# Substitutions in an antibody Fv against a 4Fe-4S Wbl-type domain-containing protein

The target was a 4Fe-4S Wbl-type domain-containing protein from Microbacteriaceae.

Target sequence: MSADDAWDALNDALAHTTPACEGRVLFTADRLSDDQRALCKSICARCPLFDLCDAYAITAKVESGYWAGHSYSPKGRK

Starting Fv, with heavy (HC) and light (LC) chains each numbered sequentially: VH: EVQLQQSGAELVKPGASVKLSCKASGYTLTNSVMHWVKQRPGQGLEWIGLINSYNGKTYYNEKFKTRATLTVDKSSSTAYMQLSSLTSEDSAVYYCAREEMYSGPGFMDVWGTGTTVTVSS VL: QIVLTQSPALMAASPGEKVTITCSVSSSVYSDFFHWYQQKSETSPKPWIYGASNLASGVPIRFSGSGSGTSYSLTISSLEAEDAATYYCQQALNFPSTFGGGTKLEIK

Here is the predicted structure of the unmutated complex.
């Protein structure tokens, strides 16, 4: 699956589903405290789009943000 | 009408396992999160864990993580909890409860009828 | 894990009285992850208040919820006999999700 294919699938699902992370700046932050990571983990754990987000993050090799239970940086995910 | 029908009462011996069922009707099971909650007689509520029915991913209370297993069967619209190595402390009512995405996160908006498990020697 | 402490554990009040039940949370939580349930004897808990202040379907408007951070409350503006029950608070932010010990409300 290409990053473009993964993005199209995620974007199509977003047209019908508003995930709880939408509009939360923590998901785009460069650094998260332990409490903030717990929030992001909690939101992703119950998200219907988890697999689509994960597929995009992996194929696009994202270098920042919190995606599908993982925090990303240029050095990889945690 | 959205309903969660739970399996009947269980009488089991210490050390045994039990597998409880929770059949969903009136909605699509795979569009939700299912929680499992324990309530000992005359006591409060204790969270066991949840399963994201979209992908089968599970999150457990550490107290139960080594003994509890949450699964879903999409074809029968049924969620399951297996609890192993039972002791008298496991004698309780066990509830399944649905989390609906568009209410508050983690809010259990539909509760099952409960299954009473009695562990006796 | 986050501990929720409800106060009082047991109370009695007369019909028509204003009742307030409190829930103290050991670490601050976002209010949209804070909820209340009602449970009557020998029945399953019922969804009651979500996101600290939003009434679940079918909940009488005499109920209200408020609070943020570490301090939350459930209020009944004018108590009715059918409100006799145990009320539980919940935080769903951190795993494990945790509940308060309950407040049993009786009618005098």
């Amino acid at each position: 699956m290409s990053a473009d294919d993964a993005w199209d699938a995620l974007n199509d699902a977003l047209a019908h589903t508003t995930p709880a992370c939408e509009g939360r700046v923590l998901f785009t932050a460069d650094r998260l405290s332990d409490d903030q990571r717990a929030l992001c983990k909690s939101i992703c754990a119950r998200c219907p789009l988890f697999d689509l987000c994960d597929a995009y993050a992996i194929t696009a090799k994202v270098e920042s943000g919190y995606w599908a239970g993982h925090s990303y940086s240029p050095k990889g995910r945690k | 009408e959205v309903q969660l029908q739970q399996s009947g009462a269980e009488l089991v011996k210490p050390g045994a396992s039990v597998k409880l069922s929770c059949k969903a009707s009136g909605y699509t099971l795979t569009n939700s999160v299912m929680h499992w909650v324990k309530q000992r007689p005359g006591q409060g509520l204790e969270w066991i864990g949840l399963i994201n029915s979209y992908n089968g991913k599970t999150y457990y209370n550490e107290k139960f993580k080594t003994r509890a297993t949450l699964t879903v069967d999409k074809s029968s619209s049924t969620a399951y909890m297996q609890l192993s190595s039972l002791t008298s402390e496991d004698s309780a009512v066990y509830y399944c409860a649905r989390e609906e995405m568009y209410s508050g996160p983690g809010f259990m908006d539909v509760w099952g009828t409960g299954t009473t498990v009695t562990v006796s020697s | 894990q986050i501990v929720l402490t409800q106060s009082p554990a047991l109370m009695a009040a007369s019909p028509g009285e204003k009742v307030t039940i409190t829930c103290s949370v050991s670490s601050s939580v976002y209010s949209d992850f804070f909820h209340w349930y009602q449970q009557k004897s020998e029945t399953s808990p019922k969804p009651w208040i979500y996101g600290a202040s939003n009434l679940a379907s079918g909940v009488p408007i005499r109920f209200s919820g408020s609070g943020s951070g570490t301090s939350y409350s459930l209020t009944i503006s004018s108590l009715e006999a059918e409100d006799a029950a145990t009320y539980y608070c919940q935080q769903a932010l951190n795993f494990p999700s945790t509940f308060g010990g309950g407040t049993k409300l009786e009618i005098k």

All structures and changes in binding were predicted computationally rather than measured in the laboratory.

## LC Y30L/F95L

LC Y30L/F95L lowered predicted binding relative to the starting design. LC Tyr30 in CDR-L1 had rested against target Leu39, and LC Phe95 in CDR-L3 against target Ser42 and Ala45. Leucine may cover these surfaces less well than an aromatic ring, but the variant could not be placed reliably, and neither substitution was tested alone.

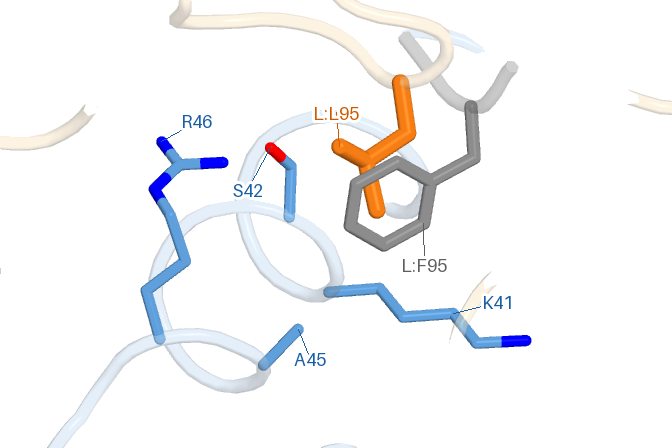
LC F95L near target Ser42 and Ala45, with the old side chain in gray, the new one in orange and target residues in blue. The close-ups each come from a single predicted structure, whose polar contacts are dashed; the text follows the consensus of the predictions, so the two can differ.

## LC A92G/L93F/F95Y

Upon LC A92G/L93F/F95Y, the complex was predicted to form less readily, and the starting design was retained. In CDR-L3, LC Ala92 and LC Leu93 had made backbone hydrogen bonds to target Ser42, with the leucine also touching target Leu39. The new binding geometry was uncertain. Glycine could have loosened the loop, or the larger side chains could have crowded the target helix.

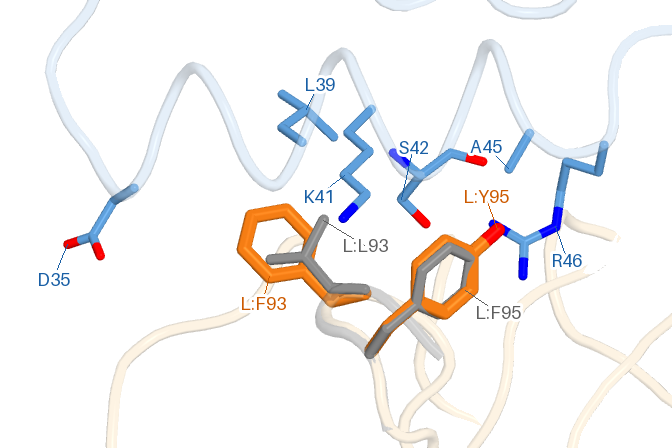
LC L93F and F95Y, laid onto the earlier design's pose, near target Leu39, Ser42 and Ala45.

## LC A92L

Following LC A92L, the Fv was predicted to bind more strongly, and this became the best design so far. LC Ala92's backbone hydrogen bond to target Ser42 gave way to packing between the leucine and target Arg46, while HC Met101 gained a contact with target Ala20. Arginine has a nonpolar stem beneath its charged tip, which the longer leucine was plausibly better able to reach.

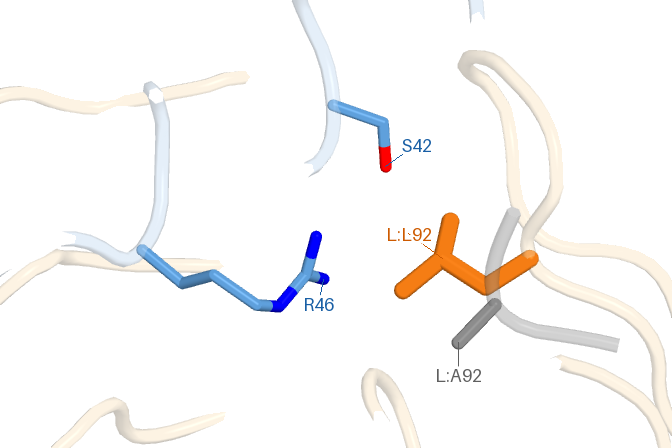
LC A92L beside target Ser42 and Arg46.

## HC K57D/Y102W

HC K57D/Y102W sharply reduced predicted binding compared with the best design so far. HC Lys57 in CDR-H2 had lain against target Phe50, and HC Tyr102 in CDR-H3 had touched target Thr18 and hydrogen-bonded to its backbone. No dependable pose emerged. Aspartate offers little nonpolar surface and tryptophan lacks the tyrosine hydroxyl, so either could have contributed.

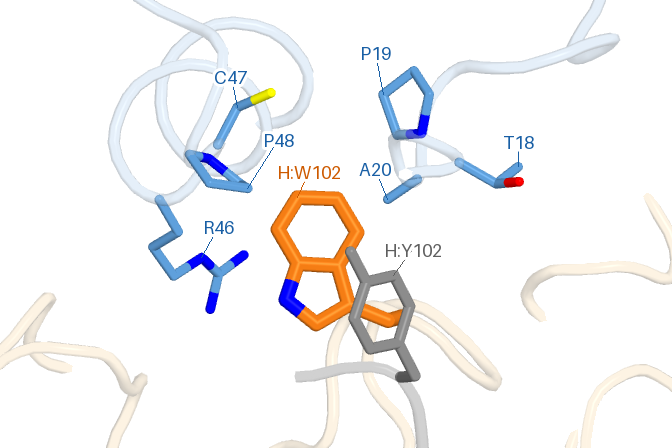
HC Y102W near target Thr18, Pro19, Ala20 and Pro48.

## HC N55K/Y59R

With HC N55K/Y59R, the modelled complex formed far less readily. In CDR-H2, HC Asn55 had only grazed target Cys47, Phe50 and Asp51, whereas HC Tyr59 had covered target Ala45. Two long, positively charged side chains may have suited this partly nonpolar surface poorly, although their contacts could not be established.

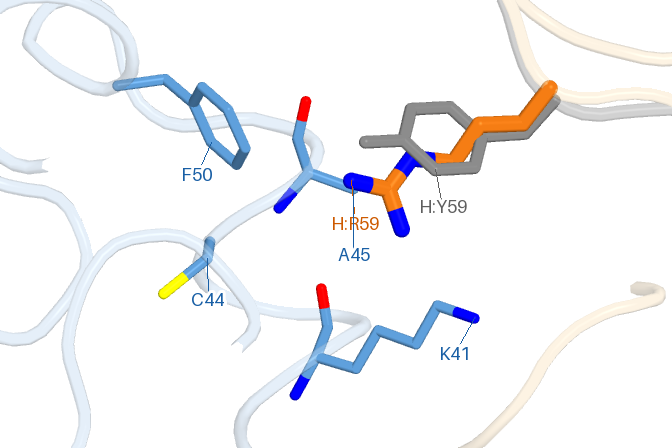
HC Y59R, superposed on the earlier design's pose, near target Lys41, Ala45 and Phe50.

## HC Y54N/Y59R and LC L93F

Following HC Y54N/Y59R and LC L93F, the Fv was expected to bind much more weakly. Three packing contacts were altered together: HC Tyr54 with target Pro48, HC Tyr59 with target Ala45, and LC Leu93 with target Leu39. The variant lacked a credible pose. HC Y59R and LC L93F had each now appeared in two poorer designs, though never in isolation.

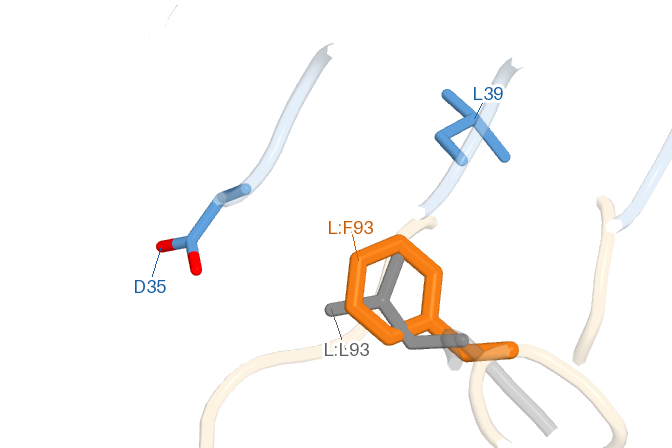
LC L93F beside target Asp35 and Leu39.

## HC Y54H

HC Y54H alone brought predicted binding far below that of the best design so far. This CDR-H2 tyrosine had leaned on target Pro48, and aromatic rings often pair well with proline. The smaller, more polar histidine probably reproduced that packing poorly, although the model left its placement unresolved.

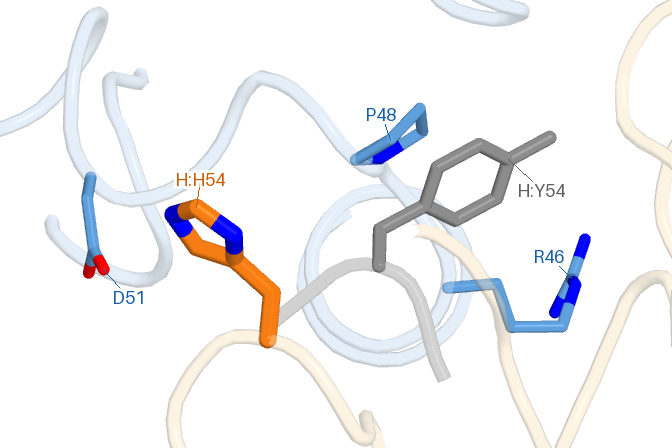
HC Y54H near target Arg46, Pro48 and Asp51.

## HC M101I

Upon HC M101I, the complex was predicted to form about as readily as before, and the substitution was not carried forward. HC Met101 in CDR-H3 had touched target Ala20 and Arg46, whereas isoleucine reached only the arginine. The Ala20 contact therefore appeared dispensable, at least while a hydrophobic side chain remained against target Arg46.

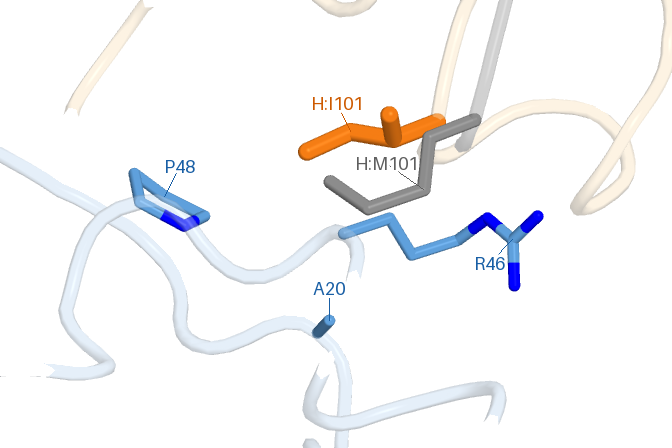
HC M101I among target Ala20, Arg46 and Pro48.

## HC Y59F

After HC Y59F, the Fv was predicted to bind far more weakly. Phenylalanine kept the ring of the residue that had covered target Ala45 and lacked only the hydroxyl, yet the complex could no longer be modelled with confidence. The hydroxyl thus seemed important, for reasons the contacts did not explain.

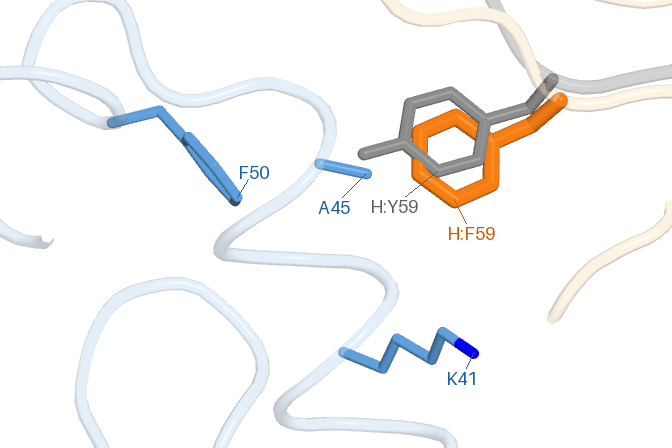
HC Y59F near target Lys41, Ala45 and Phe50.

## LC F33D

LC F33D caused a large fall in computed binding. LC Phe33 in CDR-L1 had nestled against target Arg24, Leu39 and Ile43. Although aspartate can pair with arginine, no convincing arrangement resulted. Replacing the ring with a short, charged group beside two hydrophobic target residues probably sacrificed nonpolar packing.

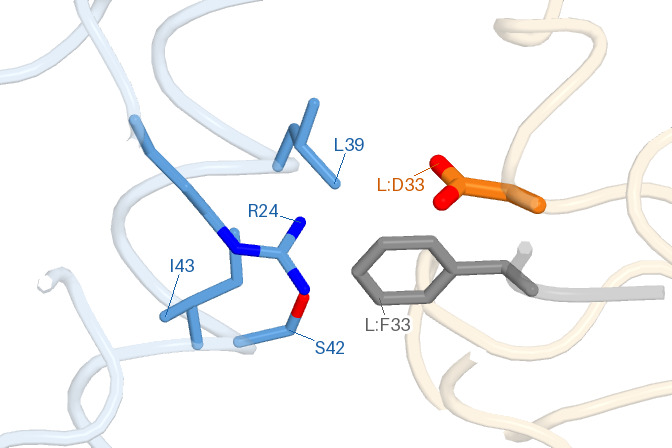
LC F33D among target Arg24, Leu39 and Ile43.

## HC Y102S/G106N and LC Y30F

With HC Y102S/G106N and LC Y30F, the complex was expected to form much less readily. HC Tyr102 had engaged target Thr18, HC Gly106 had skimmed target Arg46, and LC Tyr30 had met target Leu39. Serine may have been too short, or asparagine too bulky for a glycine site, but the pose was uncertain and the three effects were inseparable.

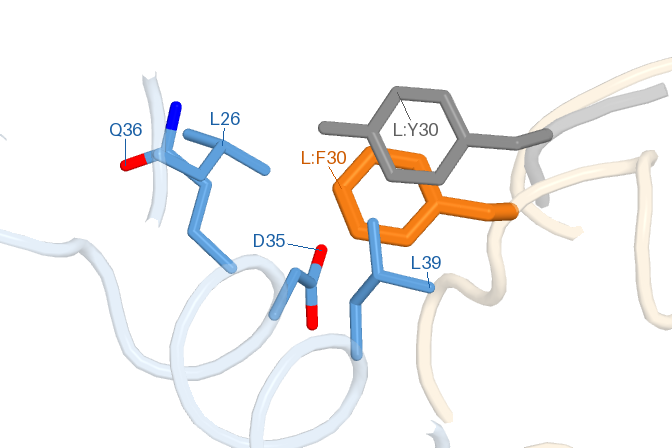
LC Y30F near target Leu26, Asp35, Gln36 and Leu39.

## LC L92R

Following LC L92R, the modelled Fv bound far more weakly, so leucine was kept. LC Leu92 had lain against target Arg46, and the substitution presumably brought two positive charges together. Repulsion or crowding would fit the result, although neither could be confirmed without a reliable pose.

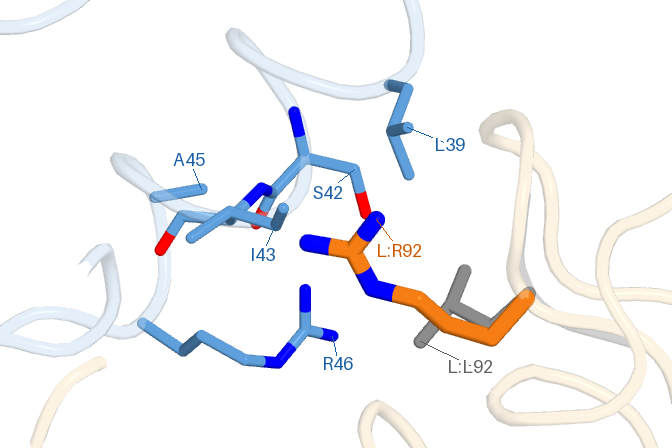
LC L92R, laid onto the earlier design's pose, near target Ser42, Ile43 and Arg46.

## HC F107P and LC S97E

HC F107P with LC S97E raised predicted binding, and both joined LC A92L in the best design so far. Neither original residue had contacted the target consistently, nor did HC Pro107 in CDR-H3, but LC Glu97 in CDR-L3 formed a salt bridge with target Arg46. That arginine thereby acquired a second acidic partner alongside HC Glu99. This was a plausible source of the gain, although an effect of proline on loop shape could not be excluded.

Elsewhere, HC Lys57 gained a salt bridge to target Asp51, and HC Tyr59 reached target Lys41. LC Leu92 exchanged its packing against target Arg46 for a backbone hydrogen bond to target Ser42. HC Met101 lost touch with target Ala20, and LC Asp32 lost its salt bridge to target Arg24.

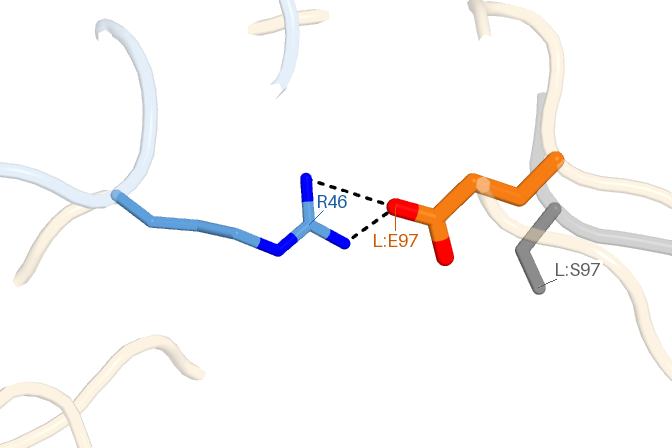
LC S97E beside target Arg46.

## HC N52W and LC Y30I

Upon HC N52W and LC Y30I, the complex was predicted to form far less readily than with the best design so far. HC Asn52 in CDR-H2 had hydrogen-bonded to the backbone of target Ala45 and Cys47, while LC Tyr30 had contacted target Leu39. Tryptophan may have been too large so close to the target backbone, but the variant's placement was unclear and the isoleucine could also have contributed.

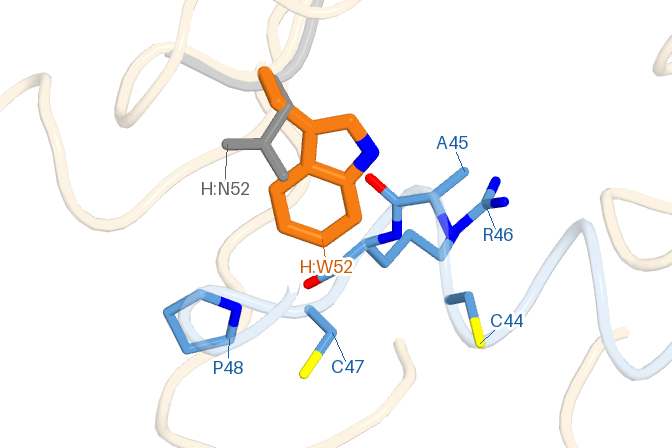
HC N52W, superposed on the earlier design's pose, near target Ala45, Arg46 and Cys47.

## HC K57I and LC Y30E/N94Y

Following HC K57I and LC Y30E/N94Y, the Fv was predicted to bind more strongly, and all three substitutions were carried forward. HC Ile57 preserved the packing against target Phe50 but gave up the salt bridge to target Asp51. LC Glu30 traded tyrosine's contact with target Leu39 for a salt bridge to target Arg24. In CDR-L3, LC Tyr94 lay against target Asp35 and Leu39, whereas the asparagine had touched target Ala38.

The substitutions may have complemented one another, since target Leu39 stayed covered while target Arg24 regained an acidic partner, but none could be credited individually. HC Asn55 also gained packing and a hydrogen bond with target Asp51, and HC Tyr54 moved its contact there from target Pro48. HC Val33 lost contact with target Arg46, and HC Asn52 lost its hydrogen bond to target Ala45.

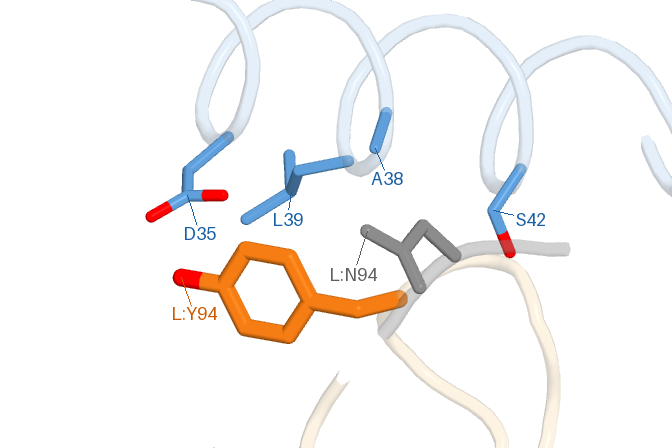
LC N94Y near target Asp35, Ala38 and Leu39.

## HC Y102H

HC Y102H decreased predicted binding and was not retained. In the best design so far, HC Tyr102 spanned target Thr17 and Pro48, whereas histidine touched only the proline. The smaller ring apparently could not cover both loop residues.

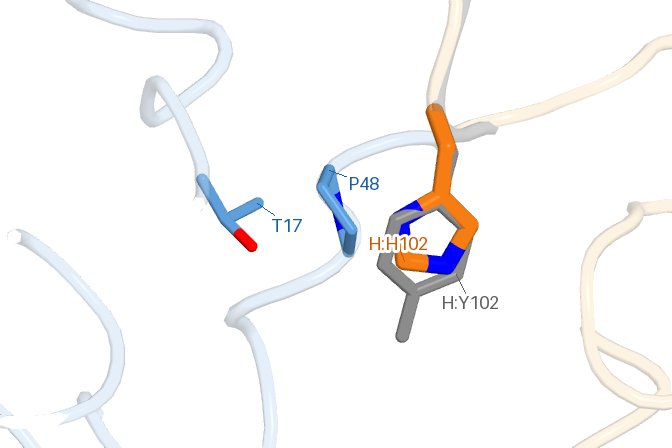
HC Y102H beside target Thr17 and Pro48.

## HC K57I/F107P and LC Y30E/A92L/N94Y/S97E

The best design overall combined these substitutions. Its predicted binding was far better than that of the starting Fv, and its interface was modelled with moderate confidence.

Final sequence: VH: EVQLQQSGAELVKPGASVKLSCKASGYTLTNSVMHWVKQRPGQGLEWIGLINSYNGITYYNEKFKTRATLTVDKSSSTAYMQLSSLTSEDSAVYYCAREEMYSGPGPMDVWGTGTTVTVSS VL: QIVLTQSPALMAASPGEKVTITCSVSSSVESDFFHWYQQKSETSPKPWIYGASNLASGVPIRFSGSGSGTSYSLTISSLEAEDAATYYCQQLLYFPETFGGGTKLEIK

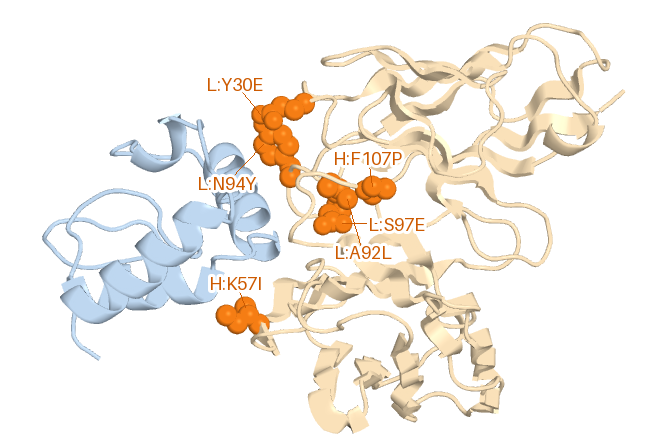
The final complex, with the target in pale blue, the Fv in pale orange and side chains that differ from the start as orange spheres.

The predictions favored acidic partners for the target's arginines: HC Glu99 and LC Glu97 for Arg46, and LC Glu30 for Arg24. Along the target's helical surface from Asp35 to Ala45, they favored hydrophobic or aromatic cover from LC Phe33, Leu93, Tyr94 and Phe95 and from HC Tyr59, with backbone hydrogen bonds from LC Leu92 and Leu93 to target Ser42. HC Ile57 supplied nonpolar contact with target Phe50, HC Asn55 supplied a hydrogen bond to target Asp51, and either methionine or isoleucine served at HC position 101.

The single substitutions gave the clearest indication of what to avoid. Predicted binding suffered with arginine at LC position 92, aspartate at LC position 33, histidine at HC position 54 or 102, and even phenylalanine at HC position 59. At all three of these HC positions, the predictions favored keeping tyrosine.